Designing a 70-residue minibinder for a TauD/TfdA family dioxygenase

The target is a TauD/TfdA family dioxygenase from Pseudomonadota.

Target sequence: MRVEGHAMTLTITPLTPHTGVDYVSNDQIENGRRIIPGETFHTDHSNHPCPPKATMLFAVELPSSGGDTQYVNMHDAYDDLPEKTKRRIEGLKAVHVYQSKYSPRPLGQITEESRRKLPDPGIHPLVRTHPENGRKALFLNPVRMESIIGMEDREALALIEALMRHATQKKYEYRHKWRDGDWVLWDNRSVMHQANPDYDMSERRYLYRLMLKGETPA

Starting binder: MEVKLRKITNTGREVTITEDGEVTVEDPNRTVALRIENPDLSPEEKFDVFEDIALKVFGVSEEDIIDYRE

Modelled complex:
């Protein structure tokens, strides 16, 4: 291909292994059912002290229909919060672990050895300042958020649920409909995303994944 | 090798490709979707193109690719 006036000639180096390349697939079967990774809104690996700043997916094999990925803009969601809510959540920090005891969905099984190596916990603000644009964003991940420091669990859960209900409104959403050759790049510091199990589970869904090193959330 | 880019974003943000082939994304709301439309490329070859573009979009190197697996 030639992009007129902005030619982007890319050299492919086939047969060279790439460190850090991973995948997202529905190949794993538990209890006779394919497992769908990422079925609830989340951000990637917030249990790390330095969660990834960006994730990229590339479509390798797709079902004939469905399997969209939804993204929500957490900058806009924060900006629209009532001022009293912004004051309430200012300075709050949450404890993120691999799988919160309150997670809306179980994560895949991991070995005991892998569990011992987890970087847990990540202690991160509920309101994150993006290091490049300076805007504030909600930093939420119910899969991993186990508690809010200084807050009773019942109250923390209710707050997280209310913030999630607010942030997942359609006005903050971009819904990507996958086609062959698609790749999507997103900034984990300013979005949440989810996969949709709305396709024929007899069909394979397989995507390559890359993740880029991030900063300590502030 | 031929790459045809199709920007797919809900934010109005734009991927900019400079005359020297440098790729930039304005603003941190970087939900960007692109499509490689070359039927002669294998999935692995398309992935290598994708990786190269992603590194350029963030202005980073292979050292910044992180493996969060065991």
């Amino acid at each position: 291909m030639r992009v007129e006036g902005h030619a982007m000639t890319l050299t492919i180096t086939p047969l060279t292994p790439h460190t850090g390349v991973d995948y997202v697939s529905n190949d794993q079967i538990e209890n006779g059912r394919r497992i769908i990774p990422g079925e609830t809104f989340h951000t990637d690996h917030s249990n790390h002290p330095c969660p990834p700043k960006a994730t990229m997916l590339f479509a390798v094999e797709l079902p004939s229909s469905g399997g969209d990925t939804q993204y929500v803009n957490m900058h806009d969601a924060y900006d629209d919060l009532p001022e009293k809510t912004k004051r309430r959540i200012e300075g709050l920090k949450a404890v993120h672990v691999y799988q919160s005891k309150y997670s809306p969905r179980p994560l895949g099984q991991i070995t005991e050895e892998s569990r011992r190596k987890l970087p847990d916990p990540g202690i991160h603000p509920l309101v994150r300042t993006h290091p490049e644009n300076g805007r504030k964003a909600l930093f939420l991940n119910p899969v991993r958020m186990e508690s809010i420091i200084g807050m009773e669990d019942r109250e923390a859960l209710a707050l997280i649920e209310a913030l999630m209900r607010h942030a997942t409104q359609k006005k903050y959403e971009y819904r990507h409909k996958w086609r062959d050759g698609d790749w999507v790049l997103w900034d984990n510091r300013s979005v949440m995303h989810q996969a949709n199990p709305d396709y024929d589970m007899s069909e394979r869904r397989y995507l390559y994944r890359l993740m880029l090193k991030g900063e300590t959330p502030a | 090798m031929e790459v045809k880019l199709r920007k797919i974003t809900n934010t109005g943000r734009e991927v900019t490709i400079t005359e020297d082939g440098e790729v930039t994304v304005e603003d941190p709301n970087r939900t960007v979707a692109l499509r490689i439309e070359n039927p002669d490329l294998s999935p692995e070859e398309k992935f290598d193109v994708f990786e190269d573009i992603a590194l350029k979009v963030f202005g980073v190197s292979e050292e910044d690719i992180i493996d969060y697996r065991e």

In what follows, structures and binding effects alike are computed inferences, not observations.

Candidate 1. The first template is the starting binder itself, and two mutations go into it together: A to K at position 33 and D to E at position 67. A33 sits on the binder's strand 4, where it makes only slight contact with the target's Y174, H176, W183 and V184. D67 lies in a loop near the end of the chain and has no lasting contact. What this pair does, basically, is reduce predicted binding. Neither new side chain settles into a position the model is sure of. A likely reason is that a long, charged lysine suits this largely aromatic and nonpolar patch less well than a small alanine, but the two changes were not separated. The starting binder remains the template.

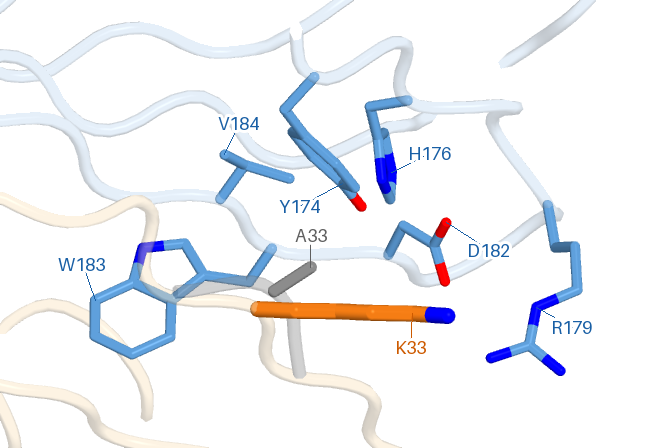
A to K at position 33, with the old side chain in gray, the new one in orange and the target's Y174, H176, R179, D182, W183 and V184 in blue. Each close-up shows one of several predicted models, with close polar atoms joined by dashes; only those that persist from model to model count as bonds in the text.

Candidate 2. The next mutation is P to D at position 43, near the beginning of the binder's helix 1. In the template, P43 only grazes the target's F58. For this variant, we'd expect binding to be far stronger than the template's. D43 now rests against F58, and the whole binder shifts in its modelled pose, while N10 gives up its packing on the target's Y174. One modest local contact does not account for so large a predicted gain; the shift in pose may matter more. P43D is carried forward, and the design containing it is the new template.

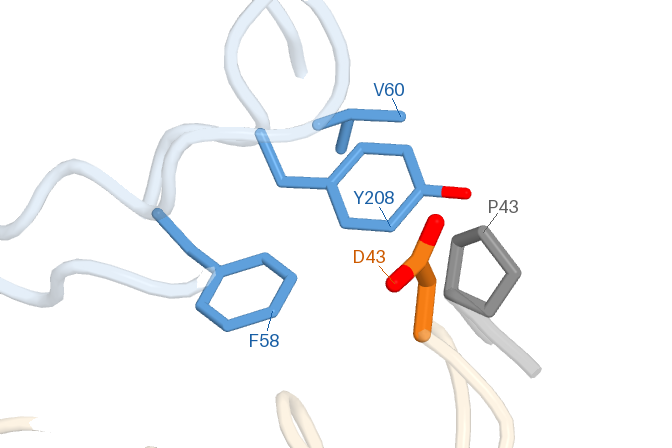
P to D at position 43, beside the target's F58, V60 and Y208.

Candidate 3. Here the mutation is F to L at position 47, on helix 1. F47 reaches a broad group of target residues: V21, M56, F58, Y208 and L210. Following this change, the binder is predicted to bind the target more weakly. L47 keeps V21 and Y208 and picks up H18, but loses M56, F58 and L210. I36 gains packing on F58 and a backbone hydrogen bond with G181, while D43 lets go of F58. The probable reason is size: leucine is smaller than phenylalanine and has no aromatic ring, so it covers less of this greasy surface. The template keeps F47.

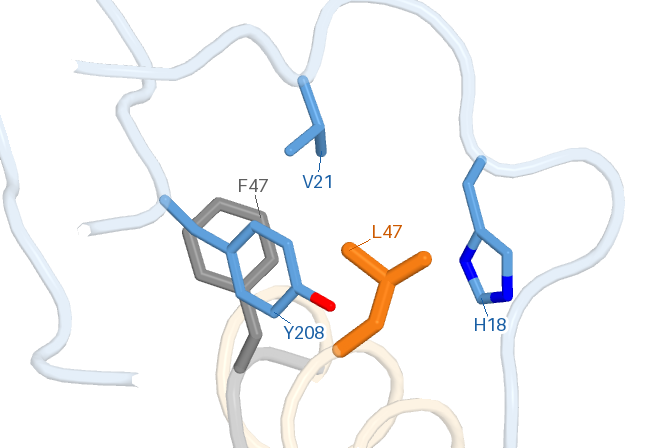
F to L at position 47, with the old binder laid onto the new pose and the target's H18, V21 and Y208 shown.

Candidate 4. Two mutations in the closing loop are tried together: I to N at position 65 and Y to M at position 68. I65 packs on the target's L210. Y68 packs on H45, H48, P51, P52 and M211, and its side chain hydrogen-bonds to the backbone of C50 and G214. It is through these two changes that the binder is modified, and its predicted affinity for the target falls. N65 still lies against L210, but M68 keeps only P52 and M211, and the pose shifts. Methionine's side chain cannot replace the hydrogen bonds of tyrosine's hydroxyl, and polar asparagine is a poorer partner for leucine; either could contribute. The template is unchanged.

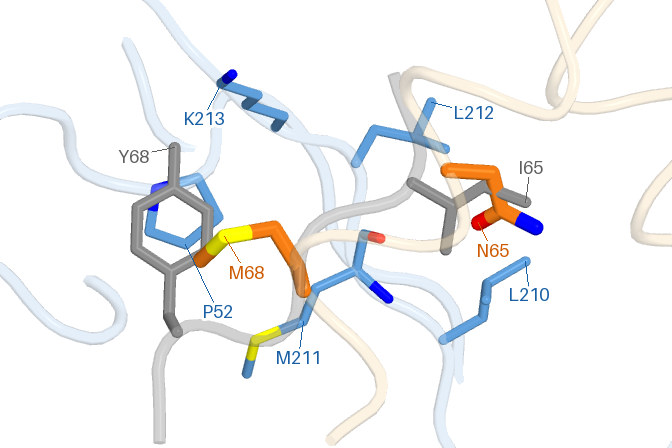
Y to M at position 68 and I to N at position 65, with the old binder laid onto the new pose near the target's P52, L210, M211, L212 and K213.

Candidate 5. Position 47 is tested again, this time with F to I. The template's phenylalanine still covers the target's V21, M56, F58, Y208 and L210. Under this mutation, the predicted affinity of the binder moves downward. I47 touches only H18 and Y208. Nearby, D43 loses F58, E44 loses a hydrogen bond to Y208 and E51 loses L210, while R30 and I36 gain backbone hydrogen bonds with D187 and G181. As with leucine, the side chain is nonpolar but smaller and lacks a ring, which probably leaves the patch less well filled. F47 stays.

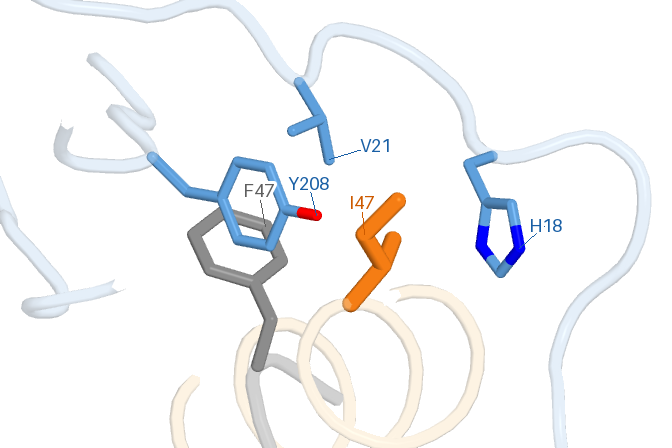
F to I at position 47, with the old binder laid onto the new pose and the target's H18, V21 and Y208 shown.

Candidate 6. This variant combines F to P at position 47 with A to M at position 54, both on helix 1. F47 has the wide contacts already described, and A54 lightly touches the target's M56, W183 and L212. Binding to the target is what is examined for this pair, and the predicted result is a loss relative to the template. P47 retains only Y208, while M54 packs on L210. The pose shifts, and L34 no longer packs on W183. Proline is both small and disruptive within a helix, so it is a plausible culprit, though the part played by M54 remains unknown. Neither change is kept.

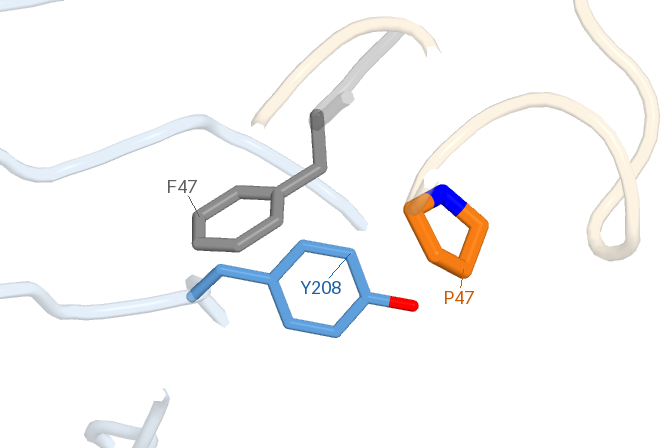
F to P at position 47, with the old binder laid onto the new pose near the target's Y208.

Candidate 7. The mutations are E to A at position 14 and L to Q at position 34. E14 is in a loop without steady target contact. L34, on strand 4, packs on the target's W183 and also pairs with it through a backbone-to-backbone hydrogen bond. What these two mutations do, basically, is reduce predicted binding by a large margin. The model cannot place either new side chain with confidence, and the contacts of L34 are no longer reliably seen. Putting a polar glutamine where a nonpolar leucine met a tryptophan is the likelier problem, although the pair was not split. The template stands.

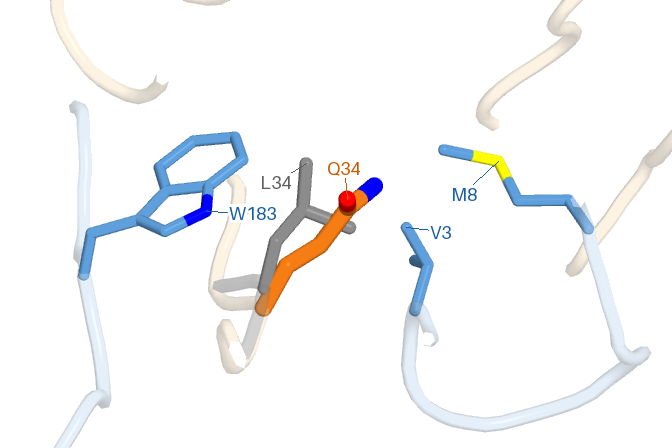
L to Q at position 34, near the target's V3, M8 and W183.

Candidate 8. A single mutation, T to A at position 9, falls on strand 1, where T9 packs on the target's Y174. For this variant, we'd expect binding to be stronger than the template's. A9 still packs on Y174 and also meets M1. Elsewhere, R6 gains a side-chain hydrogen bond to the backbone of G5 and packing on A7, and I36 gains a backbone hydrogen bond with G181. Alanine's small, nonpolar side chain probably sits more comfortably against this surface than threonine's hydroxyl. T9A joins P43D in the new template.

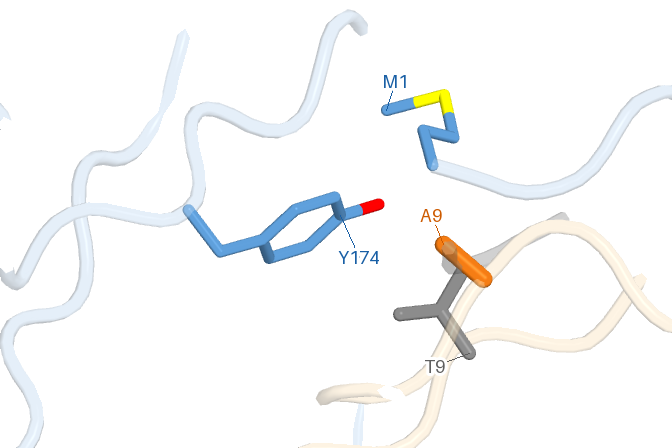
T to A at position 9, beside the target's M1 and Y174.

Candidate 9. Two positions change to tyrosine: I to Y at position 8 on strand 1, and F to Y at position 50 on helix 1. I8 packs on the target's H176, while F50 packs on F58 and W183. Following these mutations, the binder is predicted to bind the target much more weakly. Y50 keeps both of its partners and adds a side-chain hydrogen bond to the backbone of G181. Y8, by contrast, loses H176 and only brushes D182, and the contacts recently gained by R6 and I36 disappear. The bulkier residue at position 8 therefore looks like the weak point, but this pair alone cannot prove it. Both mutations are dropped.

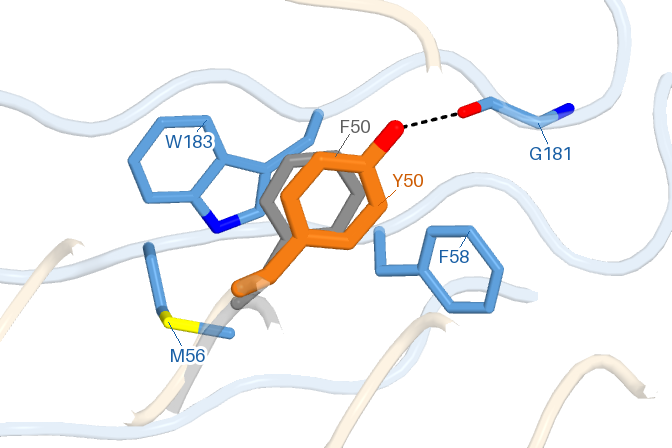
F to Y at position 50, facing the target's M56, F58, G181 and W183.

Candidate 10. K to P at position 7 is paired with T to I at position 16. K7, on strand 1, lightly touches the target's E4 and G5; T16, on strand 2, touches nothing steadily. It is through this pair that the binder is modified, and its predicted affinity for the target holds steady. P7 packs on G5, and I16 remains out of contact. N29 gains packing on H75 and T31 on W186, but Y68 loses H48 and its hydrogen bond to the backbone of C50. These gains and losses may roughly cancel. The template is not replaced.

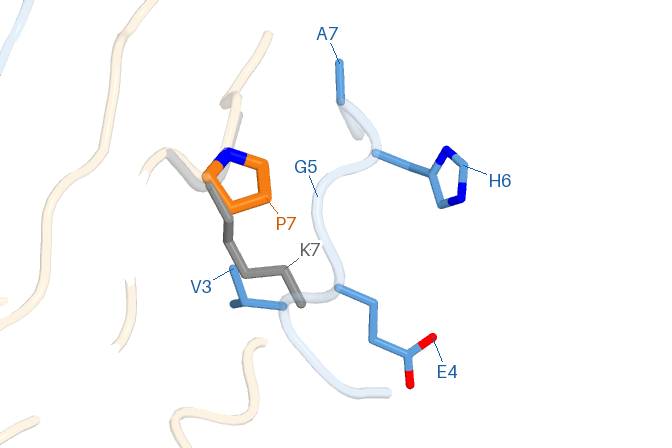
K to P at position 7, near the target's V3, E4, G5, H6 and A7.

Candidate 11. K to P at position 7 returns, now accompanied by V to L at position 32. K7 again has only light contact with the target's E4 and G5. V32, on strand 4, forms a backbone-to-backbone hydrogen bond with L185. Under these two mutations, the predicted affinity of the binder moves upward. L32 keeps that hydrogen bond and adds packing on W183, while P7 packs on G5. V3, I36 and D52 also gain contacts, with L10, G181 and I12 respectively. Leucine's larger nonpolar side chain is a reasonable explanation, since K7P came out level in its earlier pairing, but V32L was not tried alone. Both mutations enter the template.

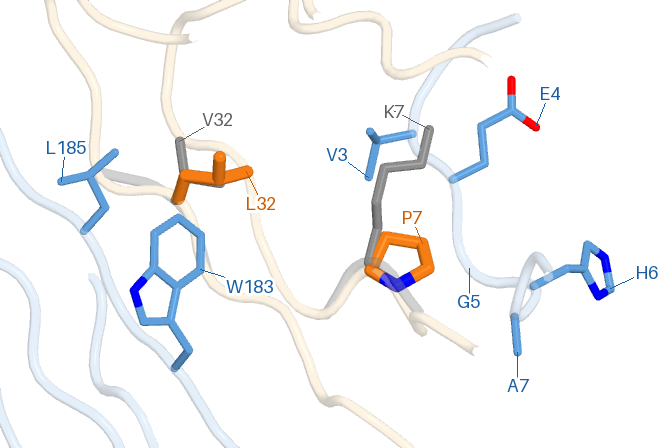
K to P at position 7 and V to L at position 32, with the target's V3, E4, G5, H6, A7, W183 and L185.

Candidate 12. The mutation is E to T at position 2, on strand 1, where E2 lightly touches the target's T9, L10 and T11. Binding to the target is what is examined for this variant, and the predicted result is parity with the template. T2 makes the same light contacts. I8 regains packing on H176, while V3 and V49 lose I12 and I36 loses G181. With so little contact at stake, removing the charge seems to matter little here. E2 is retained.

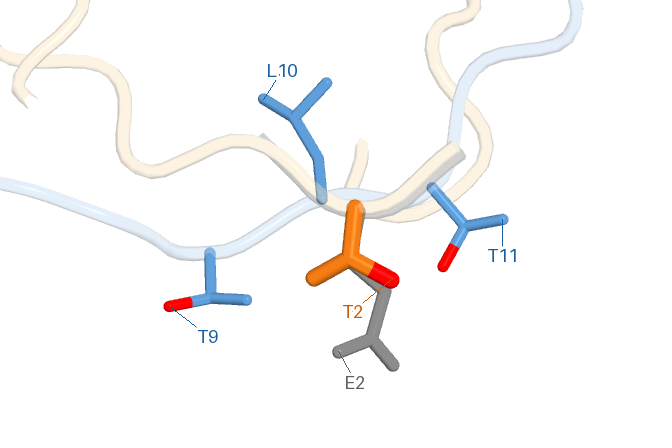
E to T at position 2, beside the target's T9, L10 and T11.

Candidate 13. N to P at position 29 is combined with F to Y at position 50. N29, in the loop before strand 4, skims several target residues: N73, H75, N133, D187, S190 and V191. F50 packs on F58 and W183. What this combination does, basically, is boost predicted binding. Y50 holds on to F58 and W183 and adds a side-chain hydrogen bond to the backbone of G181. P29 keeps only a slight touch on D187, but R30 now packs on N73, I8 on H176 and F47 on H18. Tyrosine offers an aromatic ring plus a polar hydroxyl, which fits its new contacts; proline's share cannot be told apart. Both mutations are carried into the template.

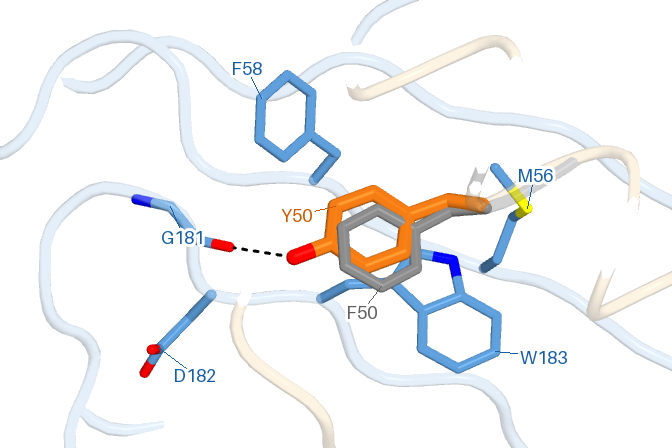
F to Y at position 50, with the target's M56, F58, G181, D182 and W183.

Candidate 14. Position 2 is revisited with E to D. In the current template, E2 packs on the target's T9. For this variant, we'd expect binding to be on par with the template's. D2 exchanges that packing for a hydrogen bond to T11. Nearby, P7 moves its packing from G5 to H6, and R6 loses its hydrogen bond to the backbone of G5. Aspartate keeps the negative charge on a shorter side chain, and the local trade appears to be even. The template keeps E2.

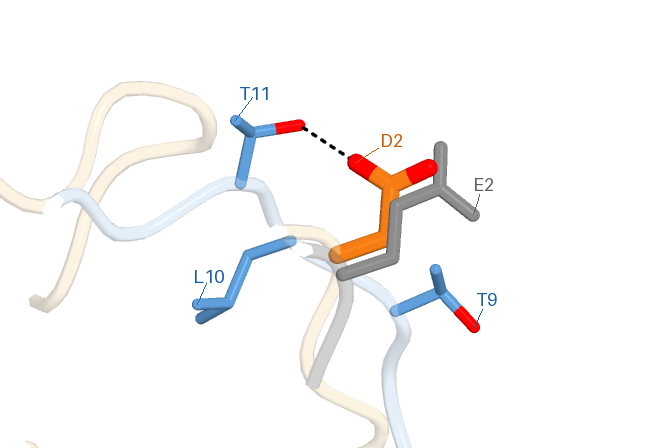
E to D at position 2, near the target's T9, L10 and T11.

Candidate 15. E to K at position 19 and L to D at position 32 are made together. E19, in a loop, forms a backbone-to-backbone hydrogen bond with the target's T11. L32 packs on W183 and pairs with L185 through the backbone. Following these mutations, the binder is predicted to bind the target far more weakly. D32 keeps the backbone link but no longer packs on W183, and K19 has no steady contact. The pose shifts, and M1 and V3 lose their backbone pairing with I12 and L10. A charged aspartate is a poor substitute for leucine beside tryptophan, though K19 may share the blame. Both mutations are rejected.

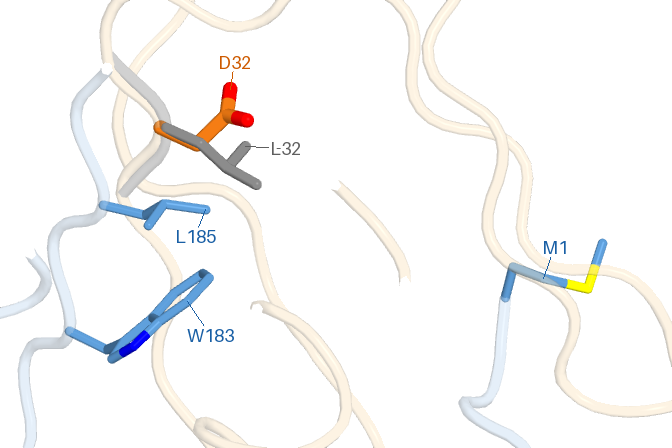
L to D at position 32, near the target's M1, W183 and L185.

Candidate 16. The pair is D to Y at position 20 and E to Q at position 51. D20, in a loop, just touches the target's T11, while E51, on helix 1, packs on H18 and L210. It is through these changes that the binder is modified, and its predicted affinity for the target holds steady. Y20 touches T11 as lightly as before. Q51 keeps L210, gives up H18 and gains a side-chain hydrogen bond to the backbone of T16. Y68 loses some of its contacts, while E63 and I66 gain others. Glutamine is close to glutamate in size, so a mild effect is unsurprising. The template stays put.

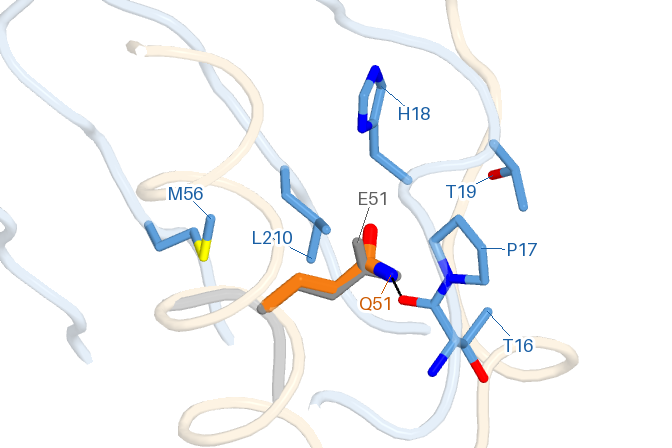
E to Q at position 51, with the target's T16, P17, H18, T19, M56 and L210.

Candidate 17. The mutation is D to L at position 48, on helix 1. D48 packs on the target's P14 and hydrogen-bonds to H18. Under this mutation, the predicted affinity of the binder does not move. L48 loses both contacts and packs on P17 instead. Farther away, R6 and Y68 lose hydrogen bonds to the target's backbone, while E63 and I66 gain contacts with K213 and P52. Nonpolar packing on a proline may compensate for the lost polar contact. D48 remains in the template.

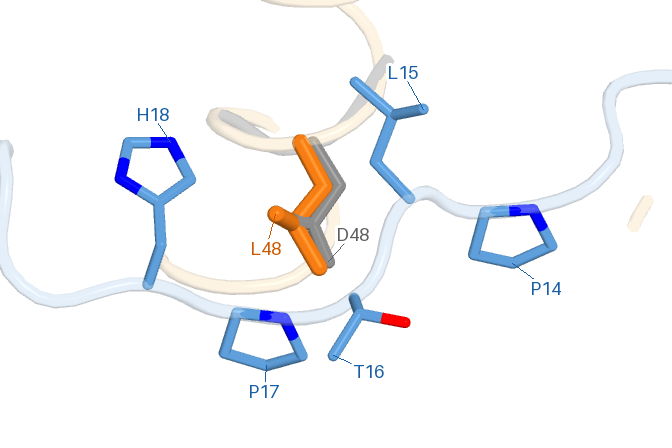
D to L at position 48, near the target's P14, L15, T16, P17 and H18.

Candidate 18. Position 7 changes again, from P to Y. P7 packs on the target's G5. Binding to the target is what is examined for this variant, and the predicted result is a loss relative to the template. Y7 forms backbone-to-backbone hydrogen bonds with G5 and H6 and packs on H6. Against that, K4 loses A7, D48 loses P14, and V3 trades I12 for L10. The local contacts look richer, so they do not explain the drop. P7 is kept.

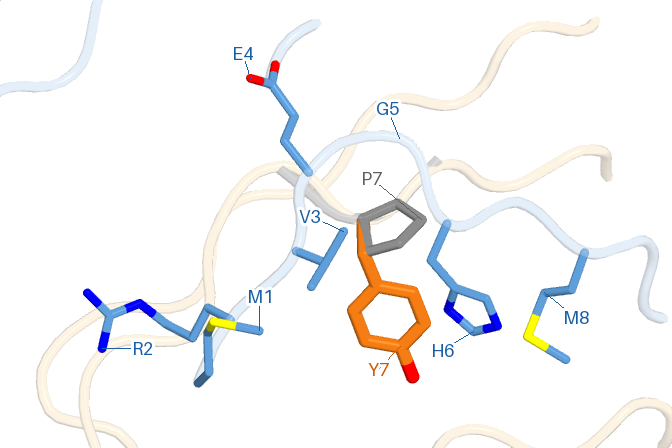
P to Y at position 7, with the target's M1, R2, V3, E4, G5, H6 and M8.

The overall best is therefore the template from candidate 13, which carries K7P, T9A, N29P, V32L, P43D and F50Y. Its binding is predicted to be far stronger than that of the starting binder.

Best design: MEVKLRPIANTGREVTITEDGEVTVEDPPRTLALRIENPDLSDEEKFDVYEDIALKVFGVSEEDIIDYRE

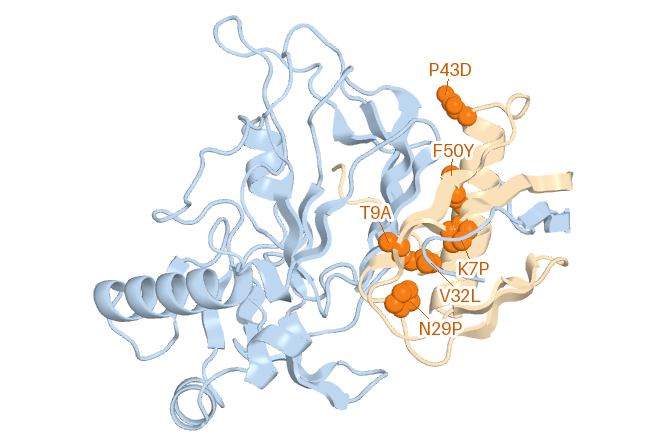
The whole complex, with the target in pale blue, the binder in pale orange and the side chains that differ from the starting binder as orange spheres.

What does this target want from a binder? The predictions favor a large aromatic residue at position 47, facing the target's M56, F58, Y208 and L210. Leucine and isoleucine each fall short there, and proline did too in a pair. Position 50 also suits an aromatic residue. Tyrosine keeps phenylalanine's packing on F58 and W183 and adds a hydrogen bond to G181, although it appeared in one losing pair as well as one winning pair.

On strand 4, positions 32 and 34 favor leucine against W183. Polar or charged replacements accompanied large predicted losses, always with a second mutation present. Alanine at 33 looks safer than lysine, with the same caution. On strand 1, a small alanine at position 9 suits Y174, isoleucine at 8 seems preferable to tyrosine, and proline at 7 is favored over a bulky tyrosine. Aspartate at 43 brings the clearest single gain, for reasons the contacts leave open. In the closing loop, the pair I65 and Y68 is worth keeping.

Other places are more forgiving. Position 2 accepts glutamate, threonine or aspartate, and position 48 accepts aspartate or leucine, with little predicted change. The broad advice is to fill the aromatic and nonpolar patches with side chains of matching size, add polar groups where they can hydrogen-bond without losing that packing, and avoid placing charge against W183.